The target is a nucleotidyltransferase family protein from Liquorilactobacillus. Its binding site is a largely helical surface with adjoining loops, addressed here by a 65-residue minibinder. All structures and binding effects described below are computed rather than measured.

Target sequence: MEYKTELIKIAAQETEIKEIFKILWSFNLNEAFLCAGSLRNLVWNHLANRQPNFLRNNLDLIYLNQNQSYEEFLTLQELIKLHYAKYLWNLENVYLNNLSSHQPYGKTITAALKTIPETCNAVGLNLTRQGRFQVIAPFGLADLFNFEIHPTPIFAQDPHKLAFYQQRVAWKEWTQDWKNLKVFNR

Starting binder sequence: GPGLYKDIIDIPHRLPDGRDVDIVVFVRRDGRFMALVSTLRVEVLAILKRPRPTQRAAMEAVLAM

The predicted pose of the binder on its target:
């Protein structure tokens, strides 16, 4: 119910969220989604009564533009970093990633989010020019709001990918930053 | 790395409709040129899809968009 409404309330409180999306609109990135660690940390900081910190970590943003060349993508990234160096912009165009990746994301933002190793990171948030928040969470928001790390189905179903997930969780050591975090090996 | 570009040049320009813009030229380390057009508030109006061999060619191409 309830978790989507809560996520929107958390996001609506943050002036940096509005600033970030206004910048994206000026670059014609109207359907870019804040995702993964950026969105996860927003929620976990709120739940832990900590201030959000968009300046210390990558700002993870994913979008789909089938008409963007790789050179156009690089030039856009350079311009945004030049003028808005405050944020650690990590932009990704699903279309261009699919052309160059061993493991393509699929043809939609939802499909791309499903390729993320953890369900709590498989979440995305957009703010439209009309001021409406849009949420994509292919596996729901419960794991995120309950401080749980679970593998996504892609990573749970394949023994090699499950081993990768397990190594990644051990290496990331998220429990150092989040005392209430519950990590599931499968 | 140290970046794809060795220089970025802002060139003031007035569009035929009277708007003041910047032509932003990206000088690549490989000797080619990318360009975009933005408003003075950094609203991107056009970006080239591929680099050009000279600054003049990049500017002409982006303005033609």
């Amino acid at each position: 119910m309830e978790y989507k409404t809560e996520l929107i309330k958390i996001a609506a409180q943050e002036t940096e969220i509005k600033e970030i999306f206004k910048i994206l609109w000026s670059f014609n990135l109207n359907e870019a989604f804040l995702c993964a660690g950026s969105l996860r940390n927003l929620v976990w900081n709120h739940l832990a009564n900590r201030q959000p910190n968009f300046l210390r970590n990558n700002l993870d943003l994913i979008y789909l533009n089938q008409n963007q060349s790789y050179e156009e993508f690089l030039t856009l990234q350079e311009l945004i970093k030049l003028h808005y160096a405050k944020y650690l912009w990590n932009l990704e165009n699903v279309y261009l990633n699919n052309l160059s990746s061993h493991q393509p994301y699929g043809k939609t933002i939802t499909a791309a989010l499903k390729t993320i190793p953890e369900t709590c990171n498989a979440v995305g948030l957009n703010l439209t020019r009309q001021g409406r928040f849009q949420v994509i969470a292919p596996f729901g928001l419960a794991d995120l709001f309950n401080f749980e790390i679970h593998p996504t189905p892609i990573f749970a179903q394949d023994p090699h990918k499950l081993a990768f997930y397990q190594q990644r969780v051990a290496w990331k050591e998220w429990t150092q930053d989040w005392k209430n975090l519950k990590v599931f090996n499968r | 790395g140290p970046g794809l570009y060795k220089d970025i040049i802002d060139i003031p320009h007035r569009l035929p409709d009277g708007r003041d813009v910047d032509i932003v030229v990206f000088v690549r380390r490989d000797g080619r040129f990318m360009a975009l057009v933005s408003t003075l508030r950094v609203e991107v109006l056009a970006i080239l899809k591929r680099p050009r061999p000279t600054q003049r060619a990049a500017m002409e191409a982006v303005l033609a968009m």

The site comprises the target's helical stretch from E71 to H83, the neighbouring loop residues N67, S69 and Y84, and the segment from S26 to N28. In the starting complex, binder strand residues I8, F26, M34, L36 and I47 lie against the helical stretch, joined by loop residues L4, Y5 and P51. Binder V42 and V44 meet target F27, and binder K49 reaches target N67, S69 and E72. Each step alters the parent sequence, meaning the best design so far, and is compared with it. All substitutions are in the binder.

## Step 1: L48→K/K49→E

The predicted consequence of L48→K/K49→E for complex formation is a large loss. In the parent, loop residue L48 only grazes target E72, whereas K49 forms a salt bridge with E72, a hydrogen bond to the N67 backbone and, through its own backbone, another to S69. The variant has no reliable pose. Placing a carboxylate near E72 plausibly turns attraction into repulsion, although the effects of the two substitutions cannot be separated. Neither is kept.

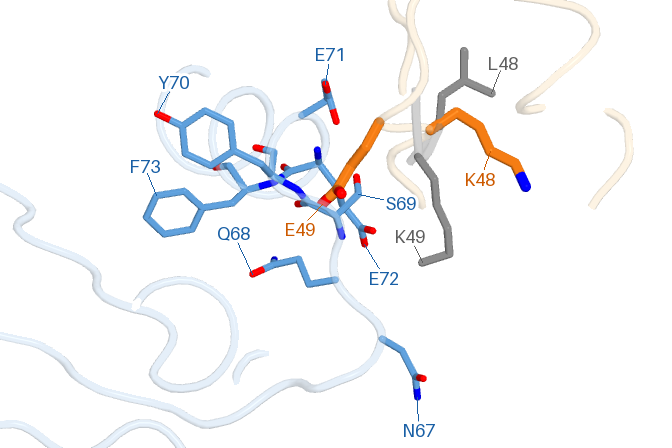
L48→K/K49→E laid onto the parent's pose, with old side chains in gray, new ones in orange and target residues N67 to F73 in blue. Dashes in these pictures mark polar contacts in a single prediction; a bond that most other predictions lack is treated as absent in the text.

## Step 2: L36→Y

Per the model, L36→Y severely impairs recognition of the target. L36, on the third strand, rests against target L79, and with tyrosine there the binder cannot be placed with confidence. A bulkier ring with a polar tip probably fits this aliphatic contact poorly. Leucine stays.

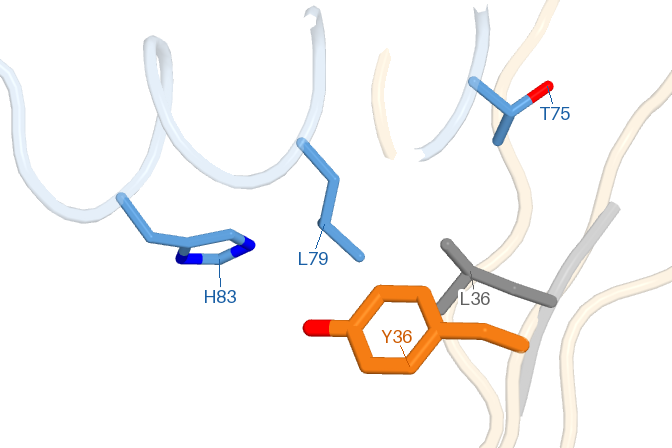
L36→Y with target T75, L79 and H83.

## Step 3: M34→R

The binder is modified through M34→R, and its predicted affinity falls sharply. M34, also on the third strand, lies against target E71. Arginine could in principle pair with that glutamate, yet no dependable complex emerges. This suggests that methionine's uncharged packing matters more here than a potential salt bridge, and M34 is retained.

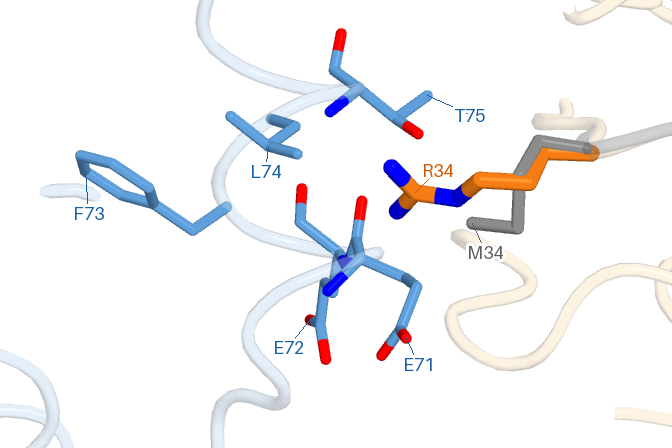
M34→R laid onto the parent's pose, beside target residues E71 to T75.

## Step 4: K49→H

With K49→H, the binder is expected to bind much less tightly. The lysine links its loop to target N67, S69 and E72, while the histidine variant finds no convincing placement. Histidine is shorter and mostly uncharged at neutral pH, so it probably lacks both the reach and the charge for these contacts. The parent sequence stands.

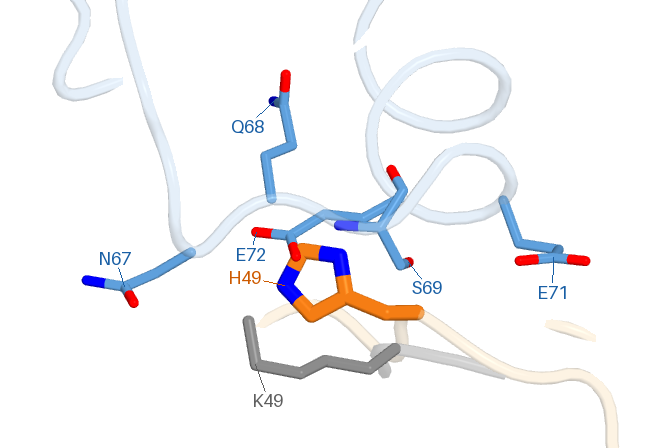
K49→H laid onto the parent's pose, near target N67, S69 and E72.

## Step 5: S38→M

Following S38→M, the binder is predicted to bind far more tightly. S38, on the third strand, has no stable contact with the target, but methionine reaches target L79 and H83. Binder V42 also gains a backbone hydrogen bond to target S26. The long nonpolar side chain appears to cover surface that serine leaves open, extending the packing beside binder L36. This variant becomes the parent sequence.

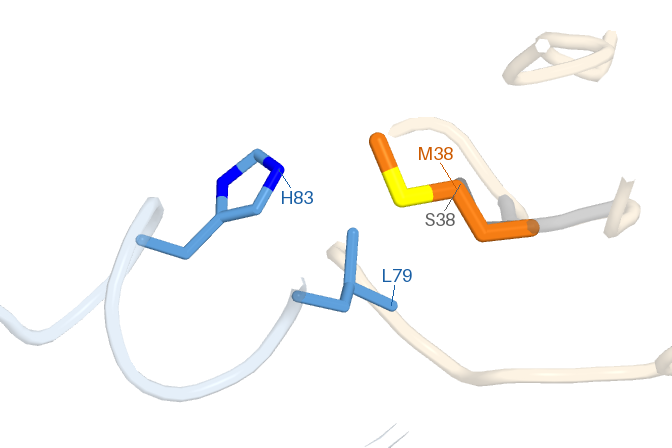
S38→M with target L79 and H83.

## Step 6: Y5→F

For Y5→F, the computed effect on complex formation is a gain. The loop tyrosine hydrogen-bonds to target T75, including its backbone, and lies against E78. Phenylalanine gives up those bonds and sits against L74, T75 and E78, while binder I47 loses contact with target L76. Broader ring packing, with no hydroxyl to strip of water, may outweigh these losses. F5 is carried forward.

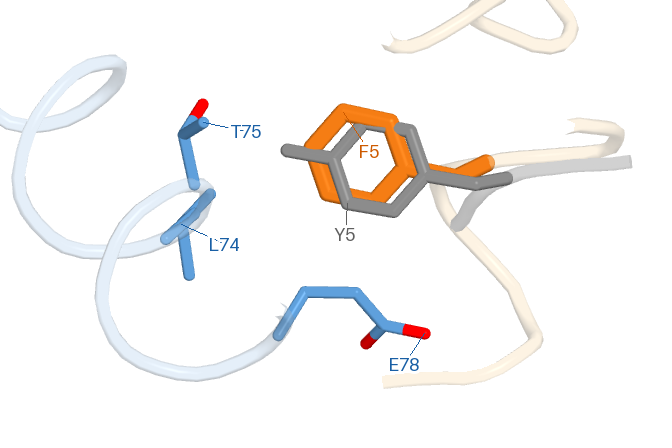
Y5→F with target L74, T75 and E78.

## Step 7: D10→E/R41→E

According to the model, D10→E/R41→E enhances recognition of the target. Neither original residue makes a persistent contact. On the first strand, E10 now hydrogen-bonds to target H83, while E41, in a loop, just brushes target Y84. Glutamate's extra methylene plausibly brings H83 within reach, but the charge reversal at position 41 may also contribute. Both substitutions enter the parent sequence.

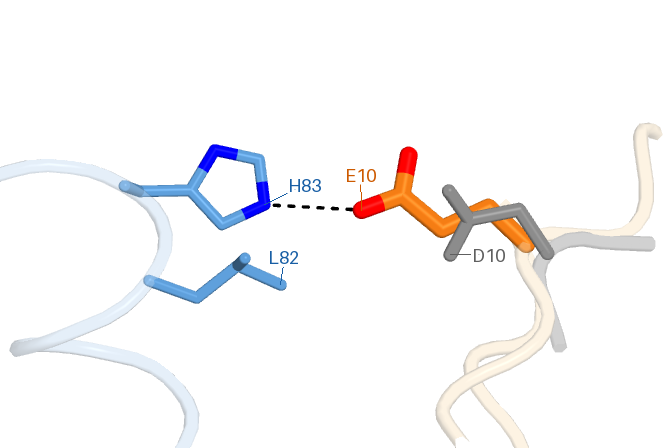
D10→E with target L82 and H83.

## Step 8: V44→T/I47→V

When the binder is altered by V44→T/I47→V, its modelled affinity drops steeply. In the loop, T44 preserves valine's backbone hydrogen bonds to target S26 and N28 but loses its packing against F27. On the fourth strand, V47 still meets target E72 and exchanges T75 for L76. Binder V42 also leaves target F27 and picks up Y84, and binder I8 loses target E78.

Loss of nonpolar cover over F27 is a plausible cause, though the shorter side chain at position 47 could matter too. Both substitutions are discarded.

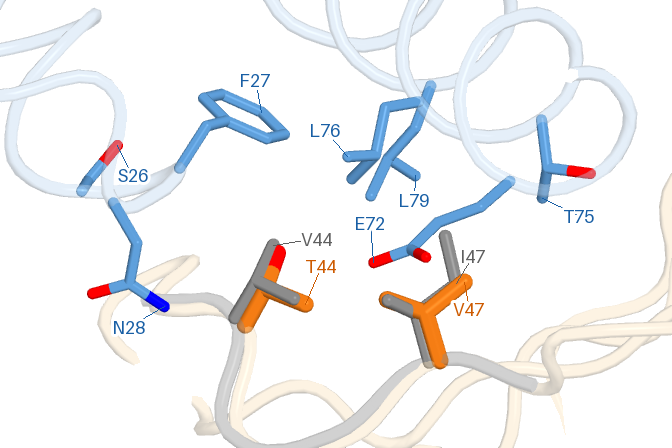
V44→T/I47→V with target S26, F27, N28, E72, T75 and L76.

## Step 9: F26→P/V42→G

With F26→P/V42→G, much weaker binding is expected. F26, on the second strand, spans target T75, E78 and L79, while loop residue V42 contacts target F27 and H83 and hydrogen-bonds to S26. The variant adopts a different pose, with P26 against target W171 and G42 only skimming H160. Proline removes the aromatic ring and may distort the strand, and glycine removes a side chain altogether, so either could undo the original interface. The parent is unchanged.

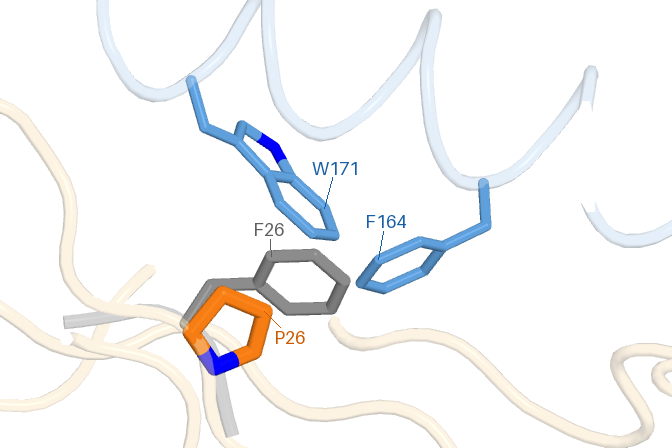
F26→P with the parent laid onto the variant's pose, near target F164 and W171.

## Step 10: L4→I/I8→V

After L4→I/I8→V, the binder is predicted to hold the target more tightly. Loop residue I4 touches target L74, as leucine does. On the first strand, V8 keeps target L82 but lacks isoleucine's contact with E78. Both positions remain branched and nonpolar, and the contacts do not explain the improvement. The pair is carried forward.

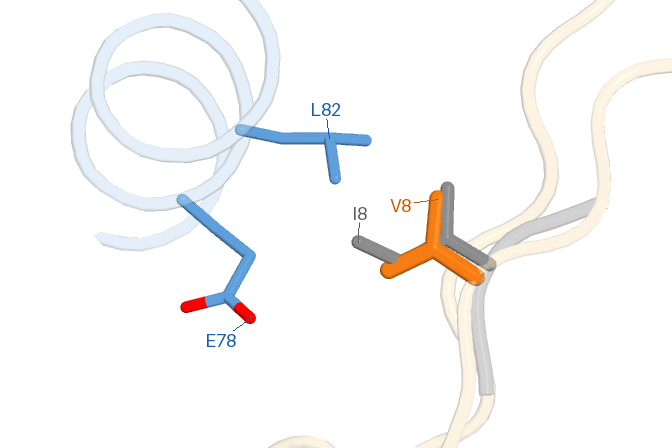
I8→V with target E78 and L82.

## Step 11: F26→W/R50→H

The modelled result of F26→W/R50→H is a large loss in complex formation. W26 meets the same target residues as phenylalanine: T75, E78 and L79. Loop residue R50 has no lasting contact, whereas H50 lightly touches target S69 and E71. Binder E43 also gains contact with target S26. These contacts do not account for the loss. The larger indole may fit less well, but its effect is not isolated from that of H50. Neither is adopted.

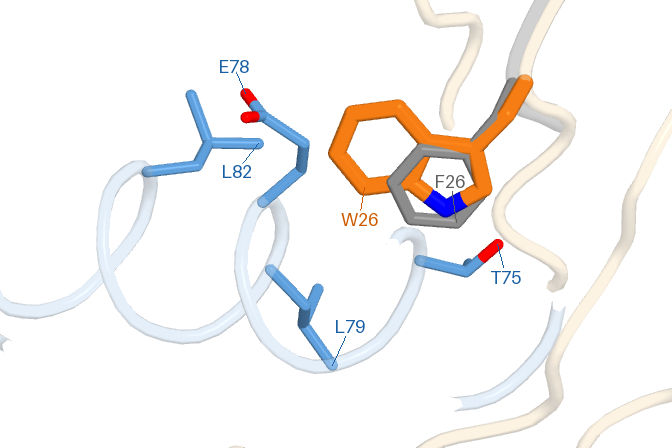
F26→W with target T75, E78, L79 and L82.

## Step 12: F26→D

The model indicates that F26→D greatly impairs recognition of the target. The ring's packing across target T75, E78 and L79 disappears, and the binder takes another pose, where D26 lies against target W171 and K172 and forms a salt bridge with the latter. At the original site, aspartate would probably leave L79 less covered and put negative charge near E78. F26 is retained.

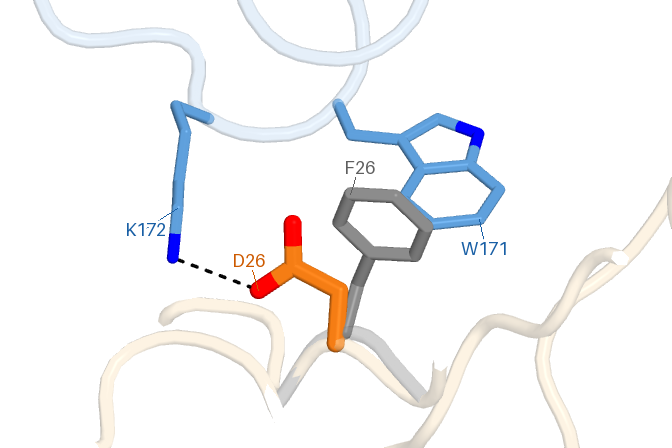
F26→D with the parent laid onto the variant's pose, near target W171 and K172.

## Step 13: R50→M

The binder is changed through R50→M, and its predicted affinity holds about steady. Neither side chain makes a consistent target contact from this loop position, which may be why removing the charge has little effect. The parent sequence keeps R50.

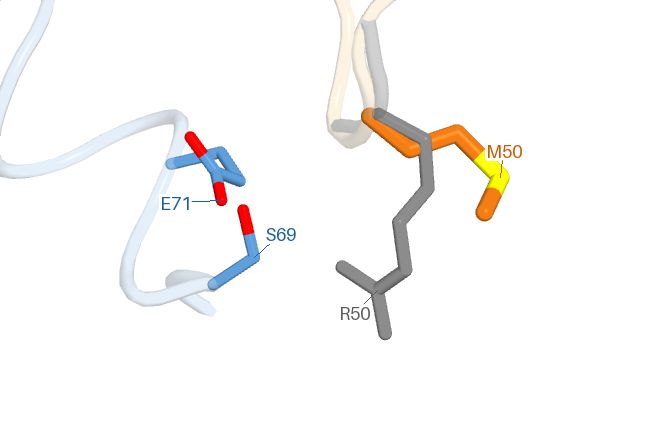
R50→M with target S69 and E71.

## Step 14: L36→M/K49→M

With L36→M/K49→M, the binder is expected to bind far less tightly. In the parent, L36 contacts target L79 and K49 bonds to target N67, S69 and E72. The variant docks differently, with M36 against target H160, A163 and F164, and M49 against R168 and W171. Methionine approaches lysine in length but cannot form its salt bridge, so the result fits a need for positive charge at position 49, although M36 may share responsibility. Both are set aside.

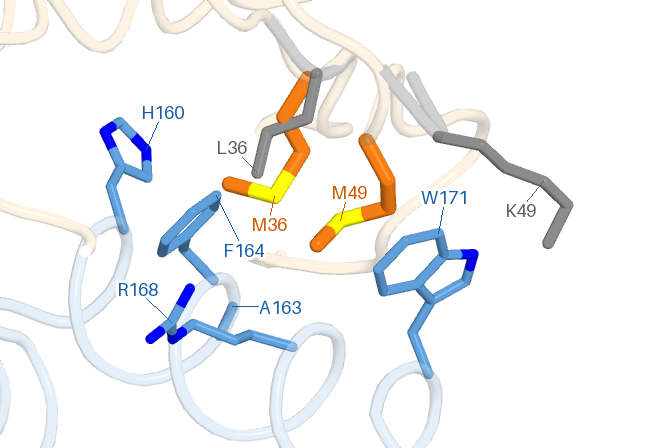
L36→M/K49→M with the parent laid onto the variant's pose, near target H160, A163, F164, R168 and W171.

## Step 15: V8→T/V42→A

Following V8→T/V42→A, the binder is predicted to bind less tightly. T8 maintains the strand's contact with target L82, though it brings a hydroxyl to a nonpolar partner. A42 loses valine's packing against target F27 and H83 and its backbone hydrogen bond to S26, making only glancing contact with S26 and Y84. Alanine seems too small for this patch, but threonine's polarity may add to the cost. Both valines stay.

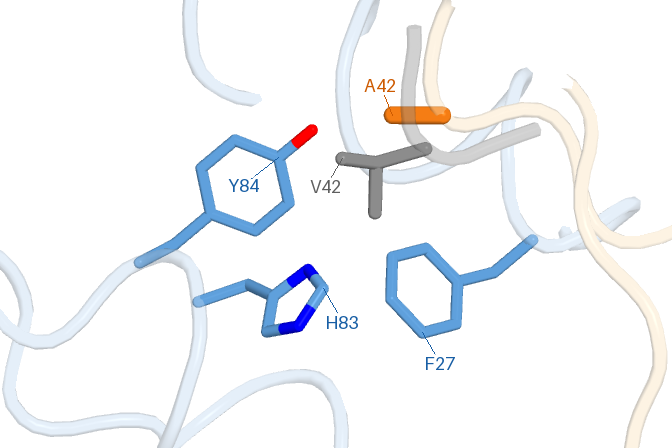
V42→A with target F27, H83 and Y84.

## Step 16: K49→H

In the current parent sequence, the computed consequence of K49→H is again a large loss. H49 makes no stable contact in place of lysine's bonds to target N67, S69 and E72. The pose shifts, and binder I4 separates from target L74. The substitutions adopted since step 4 apparently cannot compensate for the missing lysine, so K49 remains.

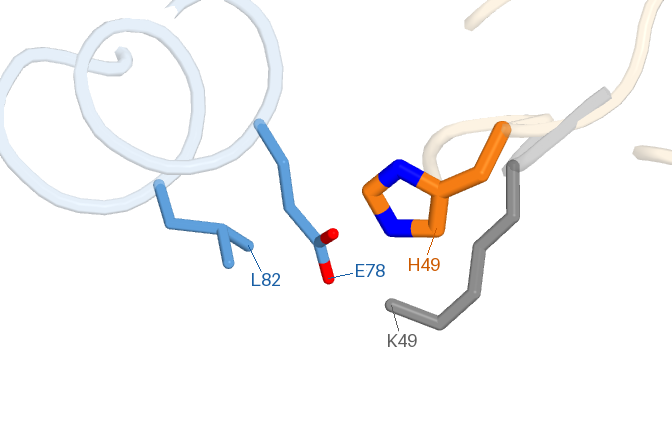
K49→H with the parent laid onto the variant's pose, near target E78 and L82.

## Final design and interface preferences

The best design is the product of step 10. It carries L4→I/Y5→F/I8→V/D10→E/S38→M/R41→E and is predicted to bind far better than the starting binder, with a confidently modelled interface.

Final binder sequence: GPGIFKDVIEIPHRLPDGRDVDIVVFVRRDGRFMALVMTLEVEVLAILKRPRPTQRAAMEAVLAM

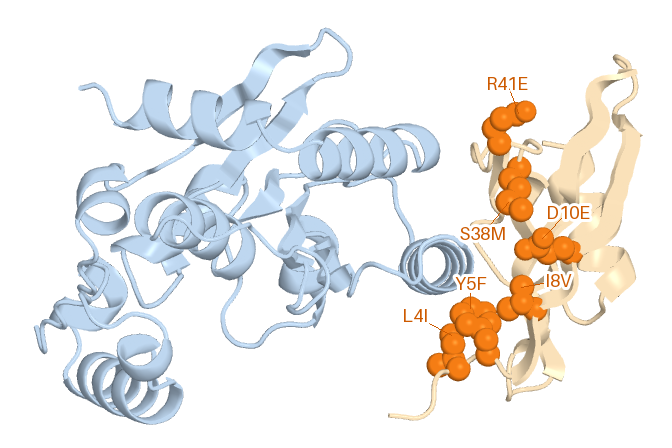
The whole final complex, with the target in pale blue, the binder in pale orange and side chains that differ from the start as orange spheres.

The predictions favor a mostly nonpolar binder face along the target helix. Binder F26, L36 and M38 gather around target L79, with methionine strongly preferred to serine at position 38. Binder F5, favored over tyrosine, covers target L74, T75 and E78, and M34 lies against target E71 and T75. Branched aliphatic residues at binder positions 4, 8 and 47 extend this face, while V42 and V44 cover target F27.

The favored polar contacts lie around this packing. Binder position 49 calls for lysine, whose length and charge appear suited to target E72 and the N67 backbone. The backbone of the loop bearing V42 and V44 bonds to target S26 and N28. Binder E10 reaches target H83, though its predicted benefit is seen only together with E41. Position 50 tolerates arginine or methionine.

The predictions argue most directly against aspartate at binder position 26, arginine at 34, tyrosine at 36 and histidine at 49. On the weaker evidence of paired substitutions, they also disfavor proline or tryptophan at 26, glutamate or methionine at 49, a smaller residue at 42 and a polar one at 44.